# Side-chain replacements in a minibinder against a TerB family protein

The target was a TerB family tellurite resistance protein from an Acidobacteriota bacterium, possibly a single domain of it.

Target sequence: MDIPLAERGNYYRGLLVLIRKDRVISARERDLMIRLGQGLDFDPRFCEGVIDEVLKNPHIKSKPMKFSDPGIARLFVRDALMIAGIDGEIHPDEWTWIRAVARKNGLTDREIGDGAGSPPPVEPFPG

The binding site spanned helices and loops, with nonpolar residues such as L5, F42, F46 and V50 lying among polar and charged ones such as N10, R13, D43 and E53. The binder was a helical minibinder of 81 residues that faced this site mainly with its second and third helices.

Starting binder: SEEEEEEEMEEVIKEFREAAKKLEKRGTEEAKKLVEMIREYIELMKKGNIDYEDAYENIRIMIKGFYAMEEEEEEEEEEEQ

Here is the predicted structure of the unmutated complex.
């Protein structure tokens, strides 16, 4: 799926806003974010600069976002669940935010894995 | 009010255009990608497809990441000389 260039920025920022809660992310989260950024065609050093800015700035807003295409939103939710769960259980606040993004983009609960009782999906749904 | 939101959006668009001009002067491939990203954000804002406050925060963060990347590249070139 080709994500429009503007949507790539929104996508990446959203993932960072999700995991940075108290302006700290783990080494595993940082590494995964860099790999996700490379999948969006971002230079790894650019990714590190973006990560550092998001972690340093307490004023960055964390509102759930809307994408131009529900397929992009599905991909975002897949990646959000993966990174939020990389160090263990997904925190309830992360679940709440991810569900808010899903609702804002017209996704159903099934598309996000039915909460804590189901494992997150590992492949994108057909669009 | 709708007039206040349109005025704020137009101010954001003006700032985006100025940032794009500065980035075009740098001429790198990464700068060109960011200029294209900025232009797409402008079009999405005009269509009402993205919240202009979100677009503003996204672009500001991307610009800072870009300049952080260039700072590291400059340091590497100096060490290799």
């Amino acid at each position: 799926m080709d994500i429009p260039l503007a949507e790539r920025g929104n996508y990446y920022r959203g993932l960072l806003v999700l995991i940075r809660k108290d302006r700290v992310i783990s080494a595993r989260e940082r590494d995964l974010m860099i790999r996700l950024g490379q999948g969006l065609d971002f230079d790894p050093r650019f990714c590190e600069g973006v990560i550092d800015e998001v972690l340093k700035n307490p004023h960055i807003k964390s509102k759930p976002m809307k994408f131009s295409d529900p397929g992009i939103a599905r991909l975002f939710v897949r990646d959000a669940l993966m990174i939020a769960g990389i160090d263990g259980e997904i925190h309830p606040d992360e679940w709440t935010w991810i569900r808010a993004v899903a609702r804002k983009n017209g996704l159903t609960d099934r598309e996000i894995g039915d909460g804590a009782g189901s494992p997150p999906p590992v492949e994108p749904f057909p669009g | 009010s709708e007039e206040e939101e349109e005025e704020e959006m137009e101010e954001v668009i003006k700032e985006f255009r100025e940032a794009a001009k500065k980035l075009e002067k740098r001429g790198t491939e990464e700068a060109k990608k960011l200029v294209e990203m900025i232009r797409e954000y402008i079009e999405l804002m005009k269509k009402g497809n993205i919240d202009y406050e979100d677009a503003y925060e996204n672009i500001r963060i991307m610009i800072k990441g870009f300049y952080a990347m260039e700072e590291e590249e400059e340091e590497e070139e100096e060490e290799e000389q």

All structures were computed, and every effect on binding is a prediction rather than a measurement. Each mutant was built from and compared with the incumbent, the best design up to that point. Replacements always refer to the binder.

## N49K

N49K was expected to leave affinity about the same. The loop asparagine had no stable partner, whereas the lysine rested against target S68. This added contact apparently contributed little, and the starting design remained the incumbent.

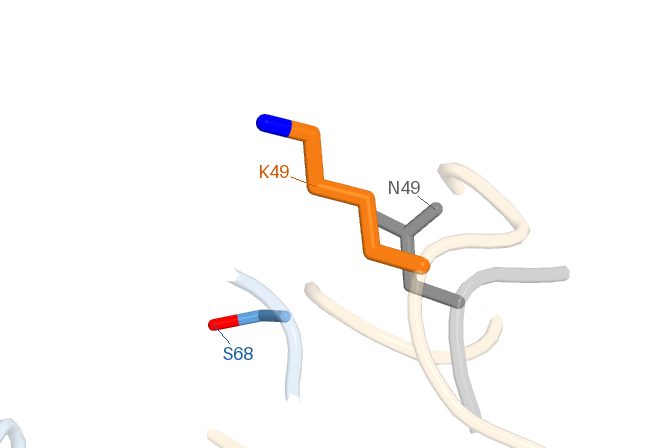
N49K beside target S68, with the old side chain in gray, the new one in orange and target residues in blue. Dashes in these pictures mark polar contacts in a single prediction; the text goes by what most predictions agree on, which may be fewer bonds.

## M69K

M69K, in helix 3, was expected to reduce affinity and was discarded. The methionine had lain against target D43, R45 and F46, but the mutant could not be placed reliably on the target. Although lysine might pair with D43, a positive charge probably suited neither the F46 ring nor the neighboring R45.

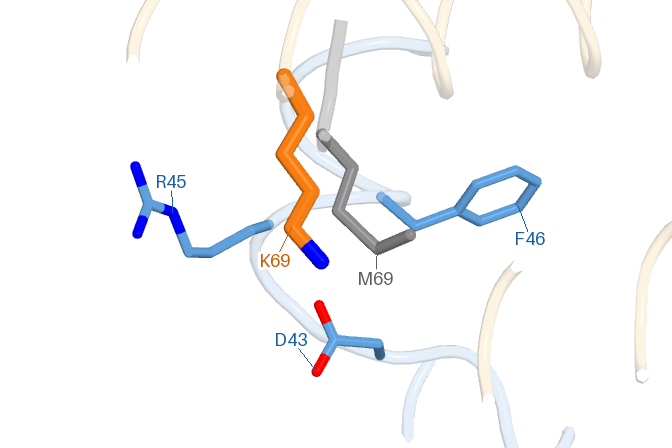
M69K with target D43, R45 and F46.

## M37R

A reduction in affinity was also predicted for M37R, in helix 2. The methionine had contacted target L5 and F42, and with arginine the binding arrangement became uncertain. These nonpolar partners offer nothing to compensate a charge removed from water, a likely reason for the loss. M37 stayed.

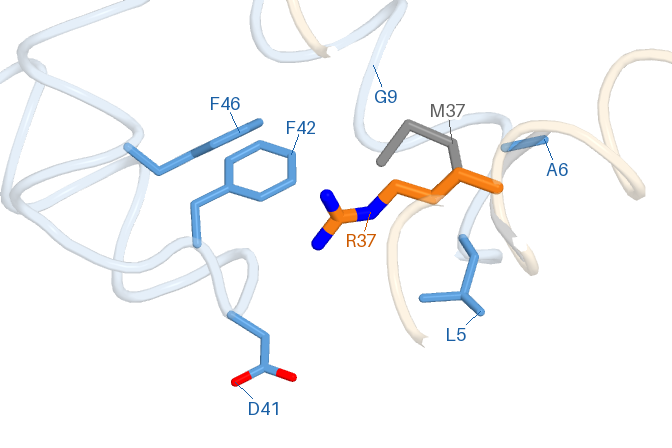
M37R among target L5, A6, G9, D41, F42 and F46.

## N58K+R60I

Together, N58K+R60I produced little change in expected affinity and were not adopted. In helix 3, K58 still touched target N10 and R13 but lacked the asparagine's hydrogen bonds to them, while the new isoleucine gave up the arginine's salt bridge with target E53. Binder Y41 also lost its hydrogen bonds to the target backbone, and binder I61 left target V54, although binder E40 reached target P4. The lost polar bonds appeared dispensable, unless opposing effects canceled.

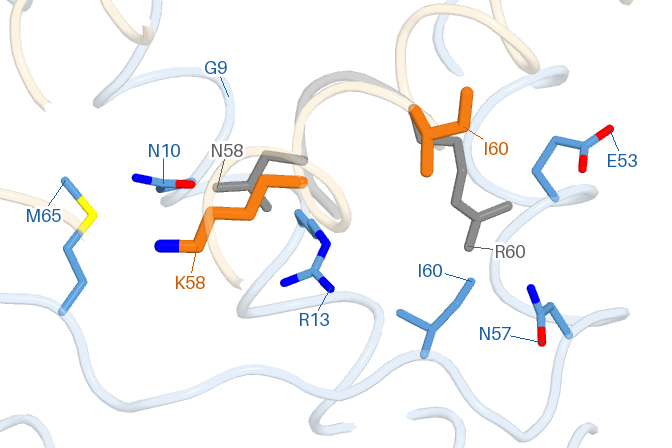
N58K+R60I with nearby target residues, including N10, R13, E53 and N57.

## I61K

I61K was expected to reduce affinity sharply, and the incumbent stood. The helix 3 isoleucine had nestled among target R13, E53, V54 and I60, whereas the lysine mutant yielded no dependable complex. Placing a charge against V54 and I60, close to the positive R13, plausibly cost more than pairing with E53 could repay.

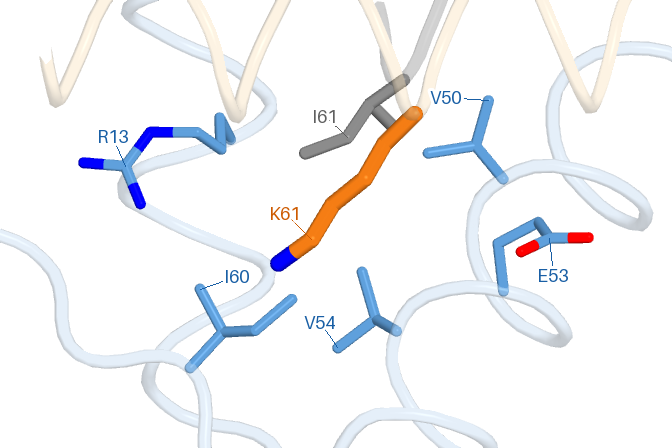
I61K surrounded by target R13, V50, E53, V54 and I60.

## R60Y

With R60Y, predicted affinity was essentially unchanged, so the arginine was retained. Its salt bridge with target E53 gave way to a tyrosine that only grazed target E53 and N57. As in the earlier mutant containing R60I, this ion pair seemed to matter little.

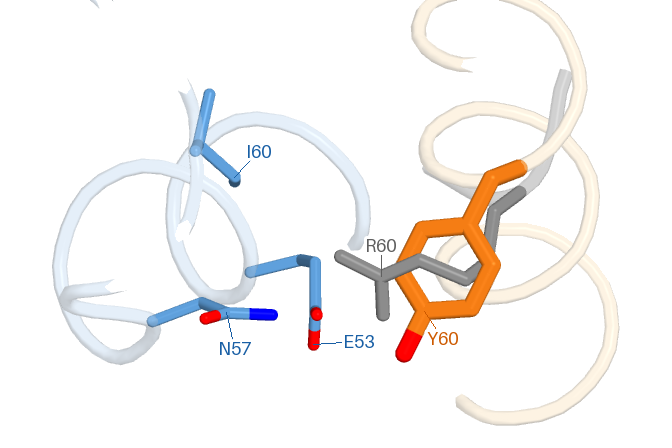
R60Y near target E53, N57 and I60.

## E40L+N58M

The combination E40L+N58M was expected to reduce affinity and was dropped. Binder E40, in helix 2, had hydrogen-bonded to the backbone of target L5 and A6, and binder N58 to target N10 and R13. Neither nonpolar side chain could reproduce those bonds, and the mutant's position on the target was unresolved. The loss could not be assigned to either replacement alone.

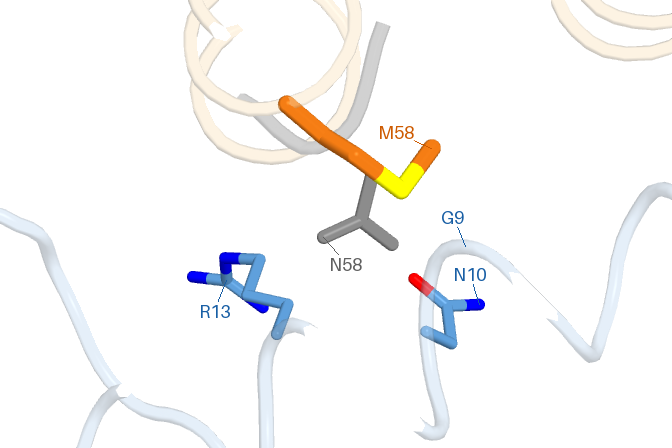
The N58M replacement with target G9, N10 and R13.

## N58T

N58T was expected to enhance affinity, and this mutant became the incumbent. Threonine preserved the hydrogen bonds to target N10 and R13 and added contact with target G9, while binder E57 settled against R13. A compact side chain with both a hydroxyl and a methyl group probably served the polar partners while fitting the space that glycine leaves open.

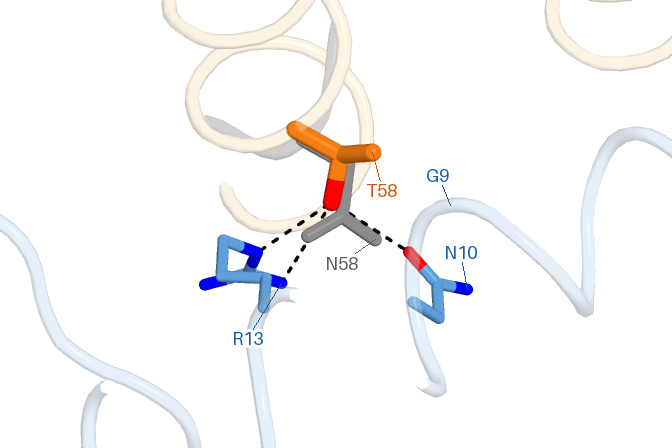
N58T facing target G9, N10 and R13.

## N49K revisited

Introduced alongside T58, N49K again made no appreciable difference to predicted affinity. This time neither asparagine nor lysine held a lasting contact with the target, and N49 was kept.

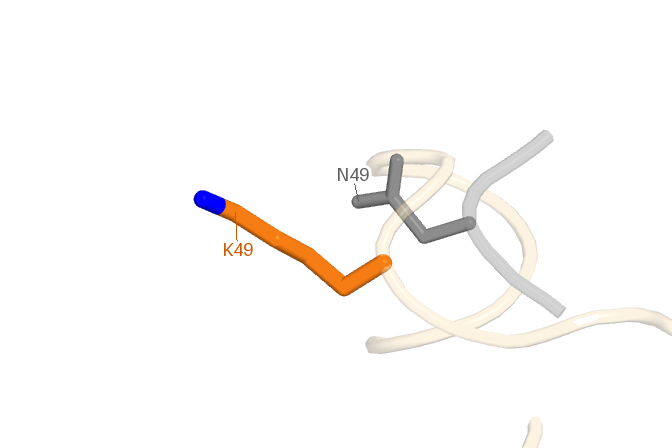
N49K, with no target residue close enough to be drawn.

## E76A

Expected affinity held steady with E76A, which was not carried forward. Alanine removed the salt bridge from helix 3 to target R45 and formed nothing in its place. Ion pairs exposed to water often provide little net stabilization, which may have applied here.

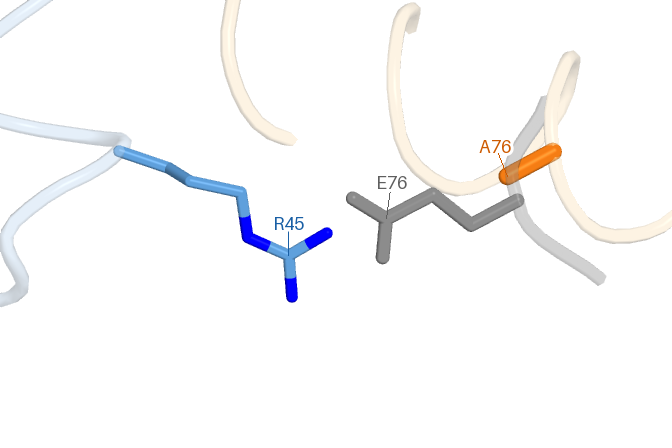
E76A opposite target R45.

## E36Q

E36Q was predicted to be neutral for affinity, leaving the incumbent in place. Glutamate and glutamine both leaned on target L5 from helix 2, suggesting that this contact depended on their shared shape more than on charge.

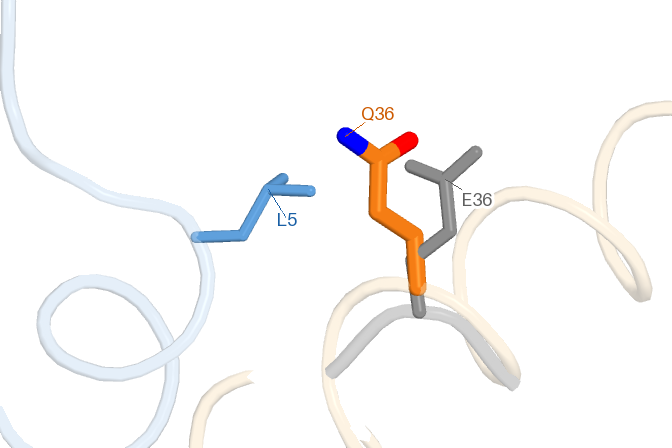
E36Q next to target L5.

## Y41N

An enhancement of affinity was expected from Y41N, which joined T58 in the incumbent. The helix 2 tyrosine had packed against and hydrogen-bonded to target A6 and N10, whereas asparagine retained only the bond to the A6 backbone. Binder E40 lost its contacts with target L5, and binder E57 gained contact with target I60. These changes did not readily explain the improvement, though removing a bulky ring may have let the helices seat more comfortably.

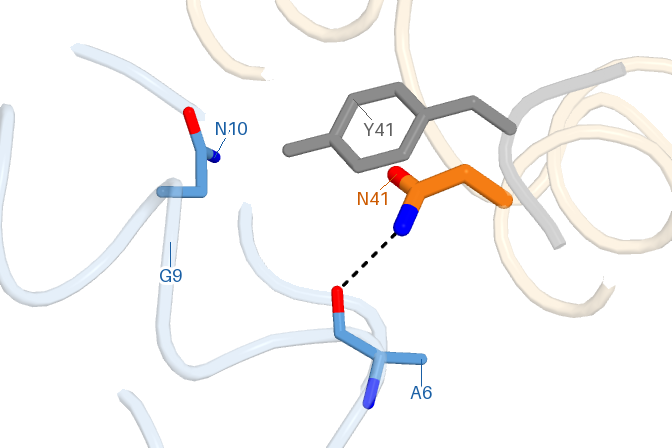
Y41N with target A6, G9 and N10.

## I61L

I61L left modeled affinity roughly where it was and was not retained. Like isoleucine, leucine touched target R13, V50, E53 and V54, but it no longer reached target I60. Binder E57 also lost its contacts with target I60 and the backbone of target K61. Set against I61K, this suggested that nonpolar character mattered more than exact branching.

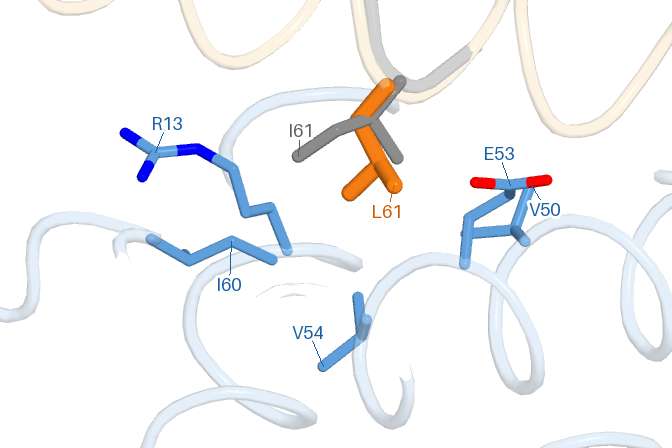
I61L among target R13, V50, E53, V54 and I60.

## E30M+G65A

E30M+G65A was expected to enhance affinity, and both replacements entered the incumbent. In helix 2, E30 had sat close to the like charge of target D43, whereas methionine lay against target F42 and F46. In helix 3, glycine had scarcely reached target F46, G49 and V50, and alanine's methyl group made firm contact with them. Elsewhere, binder L34 met target F46, binder L44 met target E7, and the backbone of binder G48 hydrogen-bonded to target K66.

Relief of charge repulsion, fuller nonpolar packing and alanine's preference for helices could all have helped. Neither replacement was tested alone, so their shares remained unknown.

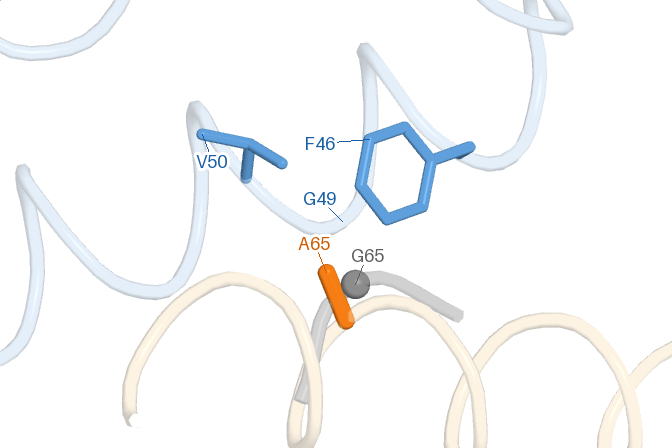
The G65A replacement against target F46, G49 and V50.

## D51E+A55V

No clear shift in affinity was predicted for D51E+A55V, and the incumbent was unchanged. Loop residue D51 had by then paired with target K104, a salt bridge that glutamate did not maintain. In helix 3, valine merely brushed target N10, as alanine had. New bonds from binder D54 to target N10 and from binder E57 to target R13 may have offset contacts lost with target E7, K66 and S68.

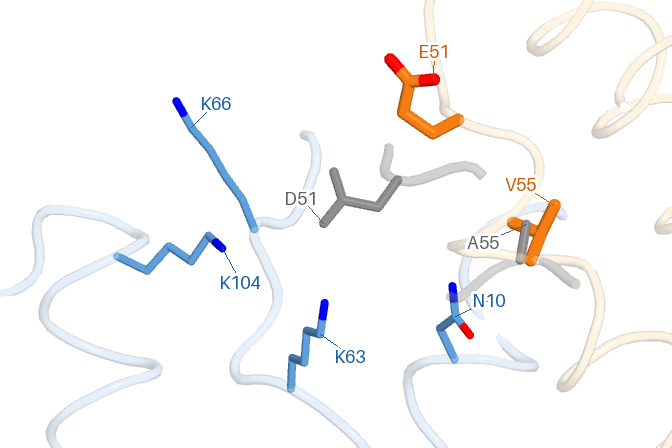
D51E+A55V with target N10, K63, K66 and K104.

## F66L

F66L was expected to bind about as tightly as the incumbent and was set aside. Leucine preserved the contact from helix 3 to target F46, so an aromatic ring appeared unnecessary. Binder E72 gained a salt bridge with target R45, while binder I50 lost touch with target S68.

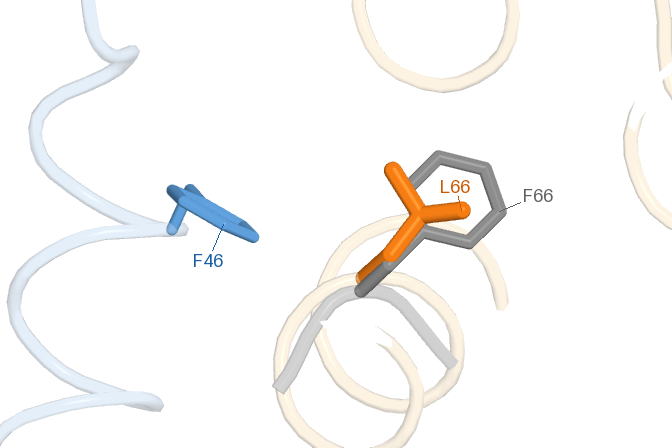
F66L beside target F46.

## E36Q revisited

On the updated incumbent, E36Q once more had a negligible effect on predicted affinity. Either side chain rested against target L5, again implying that the charge was unimportant, and E36 remained.

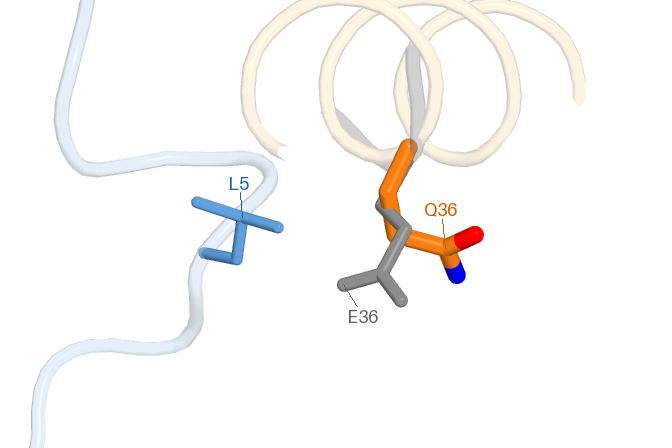
E36Q alongside target L5.

## The resulting design and the target's preferences

The best design carried E30M+Y41N+N58T+G65A. Its interface was modeled with confidence, and it was expected to enhance affinity greatly over the starting binder.

Final binder: SEEEEEEEMEEVIKEFREAAKKLEKRGTEMAKKLVEMIRENIELMKKGNIDYEDAYETIRIMIKAFYAMEEEEEEEEEEEQ

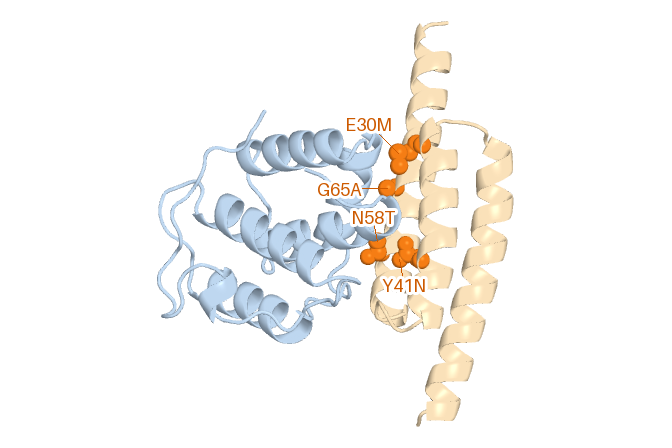
The final complex, with the target in pale blue, the binder in pale orange and side chains that differ from the start as orange spheres.

The predictions favored a nonpolar core over target F42, F46 and V50, extending toward L5 on one side and V54 and I60 on the other. Binder M37, I61 and M69 appeared central to it, with M30, L34, M62, A65 and F66 completing the packing, although L34 and M62 were never varied. Leucine was tolerated at binder positions 61 and 66. Methionine at 30 and alanine at 65 were favored as a pair, removing an acid near target D43 and filling space beside target G49.

Near target A6, G9, N10 and R13, the models preferred compact hydrogen-bonding side chains, namely asparagine at binder position 41 and threonine at 58. Positions 36, 49, 51, 55, 60 and 76 accepted the replacements tried, and the salt bridges tested added little predicted affinity. The changes to avoid, according to the predictions, were making positions 40 and 58 nonpolar together and placing a positive charge at 37, 69 or, above all, 61.